The target was a polymerase nucleotidyl transferase domain-containing protein from Pseudomonadota: MYKGWPMIDLREKDRKAICALAASIFPKGAEIWAYGSRVKGTNHDTSDLDLVVRFPEQQSRAEGFSQLADFIEALRDSNIPIIVQVMAWHGIPEHFKTNIQSCYQVLWPVGSDDHG

The starting binder was a nanobody: EVQLVESGGGVVQPGGSLRLSCAASGFAFSDVSMHWVRQAPGKGPEWVSSISKKGSVMLYADSVKGRFTISRDNSKNTLYLQMNSLRPEDTALYYCARTARRPFSVNFPVSSLEYSSQGTLVTVSS

Predicted complex (target, then binder):
């Protein structure tokens, strides 16, 4: 298998915790993308983890922001020892979207190993 | 059984301030995130702000950042929206809403918003 697991410099324990929270909060069709230094390989152990959430197109913005608020609060209440910065995809500038699209990894959902 | 009752709307001049309240009953208020949504004449519903169940996370639409402040008092089952520097484009019917979790499948929980039926009208007259 040439397609391996995501290349995000992140402890397995923290990855599992983030994915478990995401599964309990976000609907099917949502994705969490990691970007920034932990994906580019320029990070330190204490670097922030930069995440953006992409919601299904049919979901209202109000529902998405409700889920985002709960997710951020759950991350703050967790034992994850680094700062996790989370934004909604539709709330960021277009040039920033372009930058993220050039270098990201899908953090959640986990186990998407197909080539499609 | 679930009730959300908004108050505090009115007519103000541009640059003015209003404080909206939402009294909640019939559910465990501190267990759910709360939201403000508005609907201007001739437009669809627009999300304004959200606050997490403990009140530690507050999110705002870009159009209201720096002017509006969401807060909650879990001991009084009340949600608030402080609106400063009001503009004519803020004219709308304002609704509070709660997150409702509706299990259609054990494996796929679905979150949705439940709105009050009435809202409170804010008119910013230029």
């Amino acid at each position: 298998m040439y397609k391996g697991w995501p290349m995000i410099d992140l402890r397995e324990k923290d990855r599992k915790a983030i994915c478990a929270l995401a599964a309990s909060i976000f609907p099917k069709g949502a994705e969490i993308w990691a970007y920034g230094s932990r994906v580019k390989g320029t990070n330190h152990d204490t670097s922030d983890l930069d995440l953006v959430v992409r919601f299904p197109e049919q979901q209202s913005r109000a529902e998405g922001f409700s889920q985002l608020a709960d997710f951020i609060e759950a991350l703050r209440d967790s034992n994850i020892p680094i700062i996790v910065q989370v934004m909604a995809w539709h709330g960021i500038p277009e040039h920033f979207k372009t930058n993220i699209q050039s270098c990201y990894q899908v953090l959640w959902p986990v186990g998407s190993d197909d080539h499609g | 059984e679930v009730q959300l009752v908004e108050s505090g709307g009115g007519v103000v001049q541009p640059g003015g301030s209003l404080r909206l309240s939402c009294a909640a009953s019939g559910f465990a208020f501190s267990d759910v995130s709360m939201h403000w949504v508005r609907q201007a004449p001739g437009k669809g519903p627009e999300w304004v702000s959200s606050i997490s169940k403990k009140g530690s996370v507050m999110l705002y639409a870009d159009s209201v950042k720096g002017r509006f402040t969401i807060s909650r008092d879990n001991s009084k089952n009340t949600l608030y929206l402080q609106m400063n520097s009001l503009r004519p484009e803020d004219t709308a019917l304002y609704y509070c809403a709660r997150t409702a979790r509706r299990p259609f499948s054990v494996n796929f929980p679905v979150s949705s918003l439940e709105y009050s039926s009435q809202g409170t009208l804010v008119t910013v007259s230029s």

The site was a mostly helical stretch of the target, Ser60 to Asp77; every residue named in that range is the target's. It offered a nonpolar surface around Ala62, Phe65, Ala69 and Ile72, alongside polar Ser66 and charged Asp70, Glu73, Arg76 and Asp77. Numbering is sequential along each chain, without an antibody scheme. All structures and outcomes were computed, not measured. Each trial changed the parent, the best design so far.

## Trial 1: Ser50→Trp, Lys53→Asn

Binder Ser50 lightly touched target Phe65 and Ser66, while Lys53 made a backbone hydrogen bond to Glu73. With both changed, predicted binding was much weaker. No reliable pose emerged, but tryptophan may have been too bulky so near the helix.

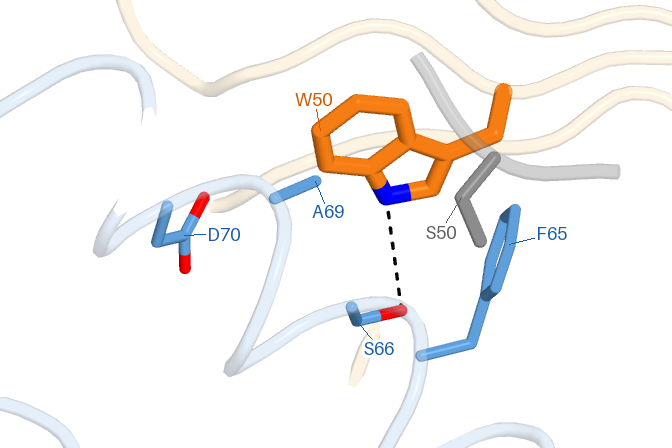
Ser50→Trp, with the old side chain gray, the new one orange, and target Phe65, Ser66, Ala69 and Asp70 blue. The close-ups each come from a single predicted structure, whose polar contacts are dashed; the text counts only contacts that most of the models share.

## Trial 2: Ser50→His, Ser56→Thr, Tyr115→Asp

Binder Ser50 grazed the helix, Ser56 hydrogen-bonded to Glu73 and Arg76, and Tyr115 had no steady contact. The variant ranked lower. Its placement was uncertain, and no single change could be blamed.

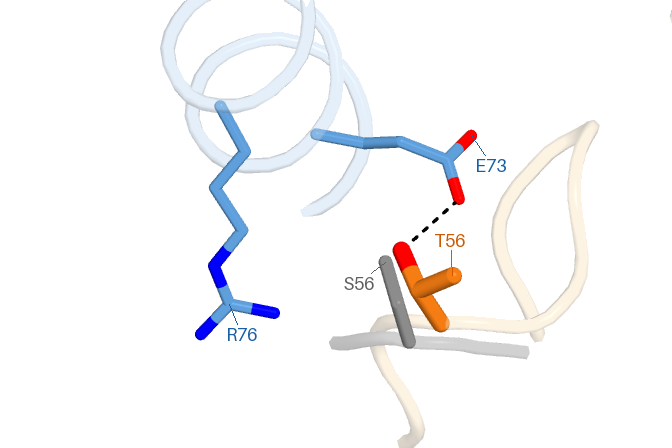
Ser56→Thr beside target Glu73 and Arg76.

## Trial 3: Ser50→His, Ser111→Asn

Both binder serines made only glancing contact, Ser50 with Phe65 and Ser66, and Ser111 with Glu63 and Gln67. Computed binding went down sharply. There was no dependable structure, though the recurring enlargement of position 50 suggested crowding.

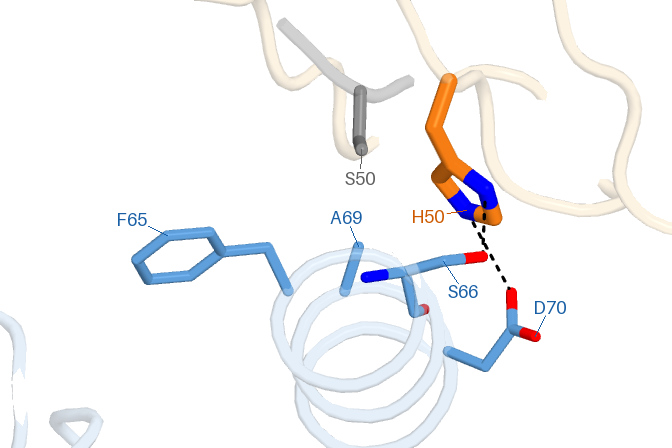
Ser50→His near target Phe65, Ser66, Ala69 and Asp70.

## Trial 4: Ser56→Glu

Binder Ser56 hydrogen-bonded to Glu73 through its hydroxyl and made backbone bonds with Glu73 and Arg76. The change was predicted to be harmful. The new contacts were unresolved, but glutamate removed a hydrogen-bond donor and was probably repelled by Glu73 and Asp77.

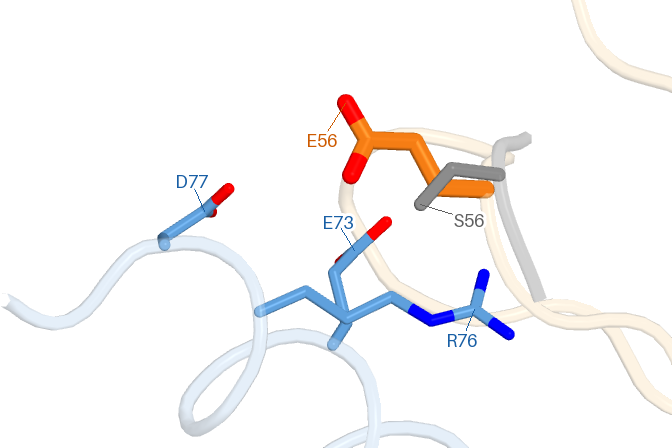
Ser56→Glu with target Glu73, Arg76 and Asp77.

## Trial 5: Ser33→Tyr

Binder Ser33 formed a hydrogen bond with target Ser66. Tyrosine was predicted to be very damaging. The binder could not be placed confidently; perhaps the long, rigid side chain did not fit against the helix.

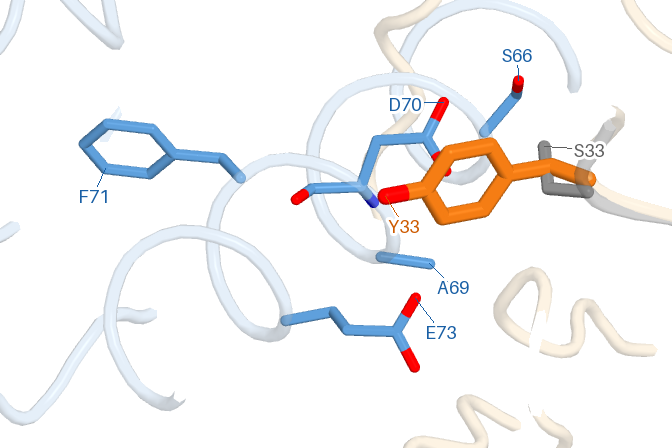
Ser33→Tyr laid onto the parent's pose, with target Ser66, Ala69, Asp70, Phe71 and Glu73.

## Trial 6: Ser33→Leu

This change also removed the hydroxyl that bonded to Ser66. It was predicted to be tolerated, without gain, so the starting design remained the parent. Leucine lay against Phe65 and Ser66 in a different pose, where nonpolar contact may have offset the lost bond.

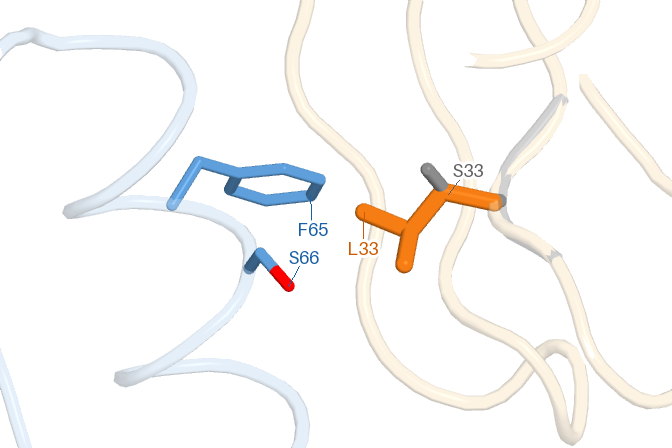
Ser33→Leu with target Phe65 and Ser66, the parent laid onto the new pose.

## Trial 7: Leu59→Ala

Binder Leu59 rested against Phe65, Leu68 and Ala69. Predicted binding was stronger with alanine, and this variant became the parent.

Ala59 kept only the Phe65 contact, and the pose shifted. Binder Lys53 gained a salt bridge to Asp70, Ser33 met Phe65, and His35 moved its packing from Ser66 to Ala62, while Trp47 lost its packing against Ala62 and Phe65. The shorter side chain probably let the binder settle more favorably.

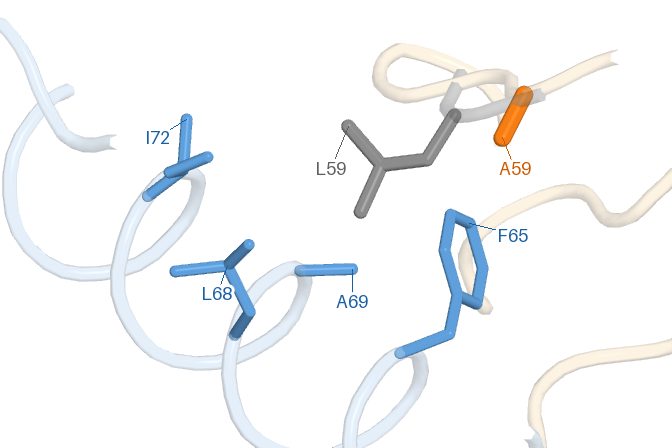
Leu59→Ala with target Phe65, Leu68, Ala69 and Ile72.

## Trial 8: Met58→Thr, Ala59→Leu

Binder Met58 brushed Phe65, and Ala59 sat against it. The pair ranked far lower. No trustworthy pose was found. Restoring leucine may have undone the earlier shift, although threonine could also have contributed.

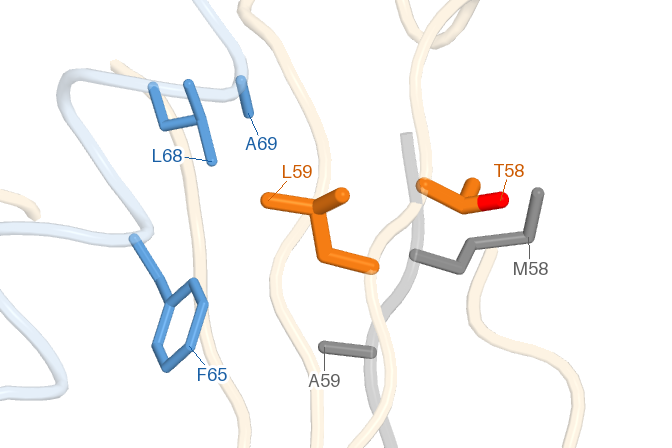
Ala59→Leu and Met58→Thr near target Phe65, Leu68 and Ala69.

## Trial 9: Pro109→Asp, Val110→Thr, Ser112→Gly

Binder Pro109 and Val110 had no lasting target contact, whereas Ser112 hydrogen-bonded to Ser60 and leaned on Glu63. Computed binding went up, and all three changes were carried forward.

Asp109 and Thr110 still lacked steady contacts, and Gly112 only skimmed Ser60 and Ala62. The contacts did not explain the gain; altered loop shape or flexibility was one possibility.

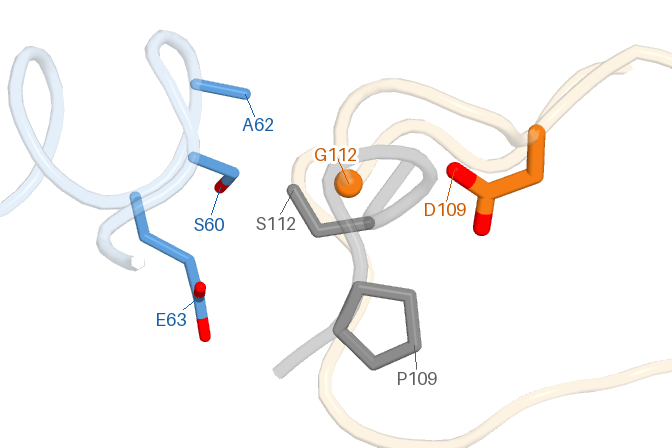
Ser112→Gly and Pro109→Asp with target Ser60, Ala62 and Glu63.

## Trial 10: Ser33→Arg, Gly55→Phe

Binder Ser33 packed against Phe65 and Ser66, hydrogen-bonding to the latter, while Gly55 grazed Glu73. Together the changes were predicted to be severely harmful. The pose was unclear, and either large side chain might have crowded the helix.

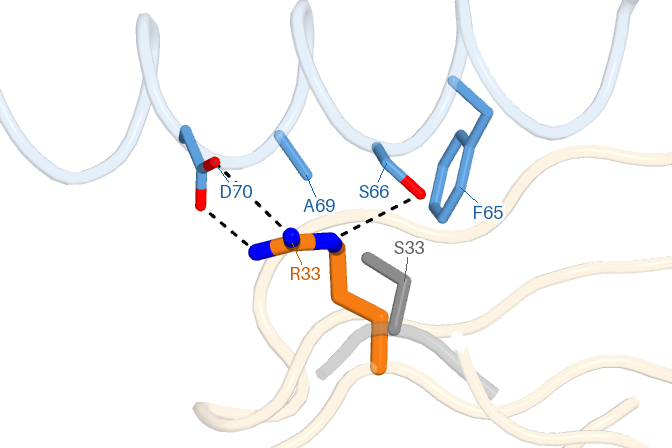
Ser33→Arg beside target Phe65, Ser66, Ala69 and Asp70.

## Trial 11: Ser50→Thr, Ala100→Ser

In this parent, Ser50 sat against Phe65 and Ala100 just reached Glu63. Predicted binding became far weaker.

Thr50 scarcely met Phe65, and Ser100 had no steady contact. The pose shifted, bringing binder Trp47 against Phe65 and Ser52 against Ala69 and Glu73. Lost were the gains of trial 7: Ser33 on Phe65, His35 on Ala62 and the Lys53–Asp70 salt bridge. Even one extra methyl group at position 50 may have displaced the binder, though that change was not isolated.

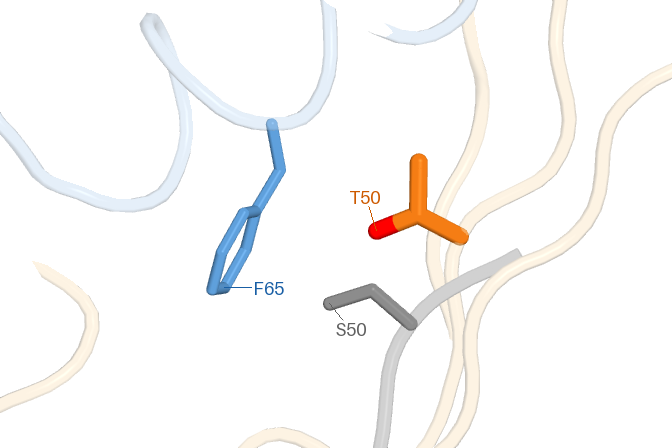
Ser50→Thr next to target Phe65.

## Trial 12: Ser50→Tyr

Binder Ser50, lying against Phe65, was now changed alone. Computed binding fell steeply. Although no pose was reliable, this supported the inference that position 50 had little spare room.

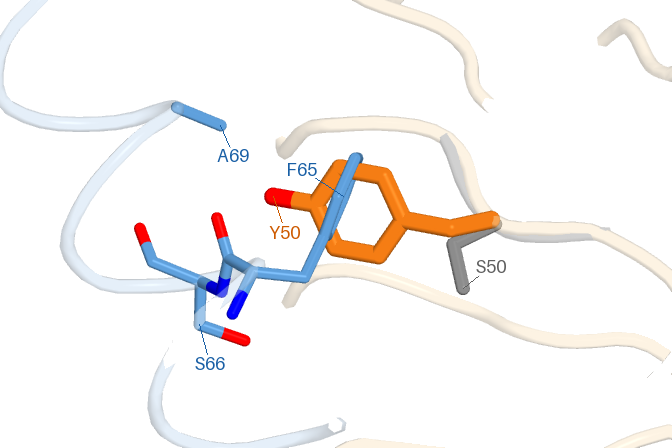
Ser50→Tyr laid onto the parent's pose, with target Phe65, Ser66 and Ala69.

## Trial 13: Ala100→Val

Binder Ala100 made marginal contact with Glu63. Valine was predicted to be harmless but no better, and was not kept. It touched Glu63 just as lightly, suggesting that the added carbons found nothing useful to cover.

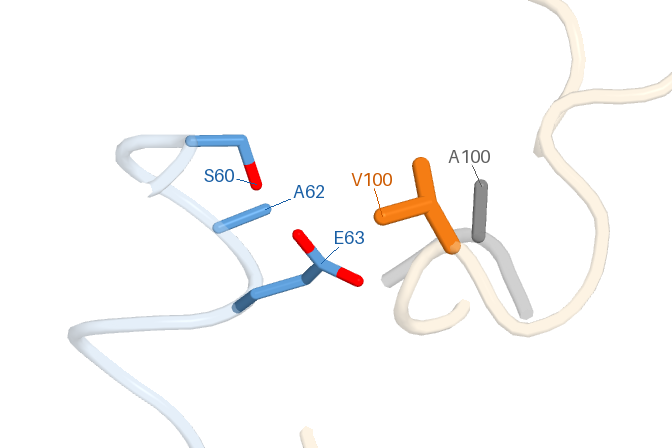
Ala100→Val near target Ser60, Ala62 and Glu63.

## Trial 14: Ala59→Asp, Phe108→Leu

Binder Ala59 rested on Phe65, while Phe108 had no consistent contact. The pair was predicted to be advantageous and gave the new parent.

Asp59 still lay against Phe65, and Leu108 gained no steady partner, leaving the improvement unexplained by contacts. Attraction between Asp59 and target Arg61 was conceivable, but no salt bridge appeared and neither change was tested alone.

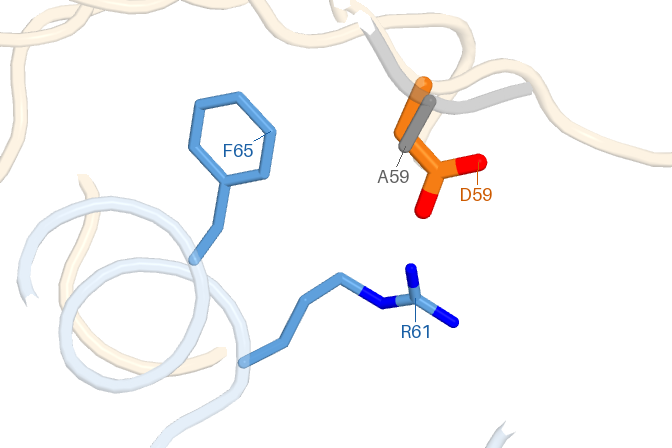
Ala59→Asp with target Arg61 and Phe65.

## Trial 15: Asp31→Lys, Ser56→Tyr, Phe104→Pro

Binder Ser56 hydrogen-bonded to Glu73 and Arg76; Asp31 and Phe104 lacked steady contacts. The variant ranked about level with the parent, which was retained.

Tyr56 kept the backbone bond to Glu73 and packed against Glu73 and Arg76, perhaps compensating for the lost side-chain bonds. Lys31 found no stable partner, Pro104 brushed target Gln58, and Lys53 lost its packing against Asp70.

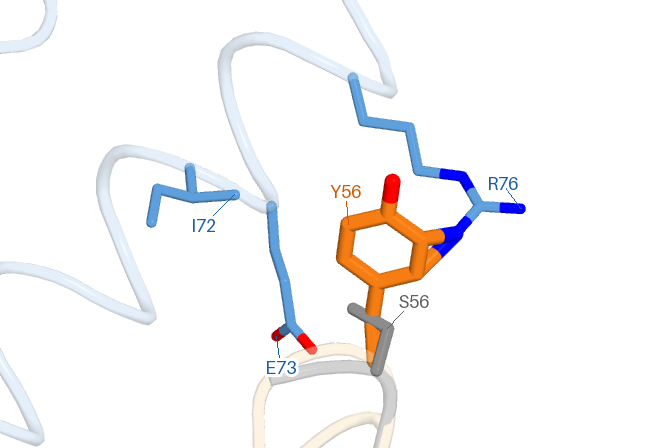
Ser56→Tyr beside target Ile72, Glu73 and Arg76.

## What the predictions favor

The best design came from trial 14 and ranked far higher than the start, with moderate confidence in its modelled interface. It carried Leu59→Asp, Phe108→Leu, Pro109→Asp, Val110→Thr and Ser112→Gly: EVQLVESGGGVVQPGGSLRLSCAASGFAFSDVSMHWVRQAPGKGPEWVSSISKKGSVMDYADSVKGRFTISRDNSKNTLYLQMNSLRPEDTALYYCARTARRPFSVNLDTSGLEYSSQGTLVTVSS

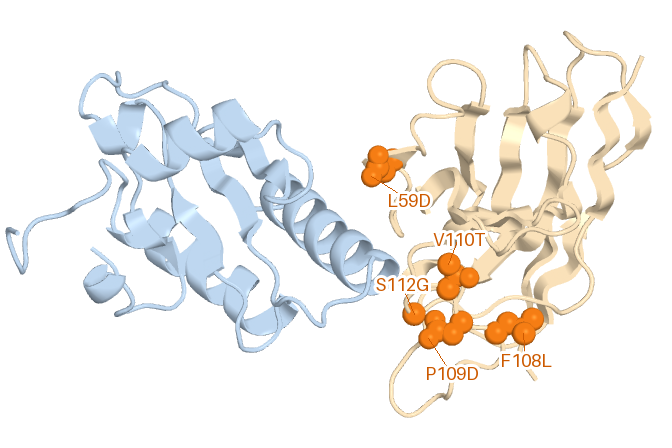
The final complex, with the target pale blue, the binder pale orange and side chains differing from the start as orange spheres.

Around target Phe65 and Ser66, the predictions favor compact binder side chains: serine at 50, alanine or aspartate at 59, and a hydrogen-bonding serine at 33, where leucine was also tolerated. In the final model, binder Val57 covered Phe65, Ala69 and Ile72, while His35, Thr99 and Leu113 met Ala62 and Thr99 bonded to Ser66, though these positions were never varied.

Along the charged stretch, they favor hydrogen-bond donors and positive charge: binder Ser52 and Ser56 for Glu73, Lys53 for Asp70, and Lys54 for Asp77. The changes kept at binder positions 108–110 and 112 were favored only as parts of groups.

The predictions argue against enlarging binder Ser50, placing tyrosine or possibly arginine at 33, restoring leucine at 59, or putting glutamate at 56.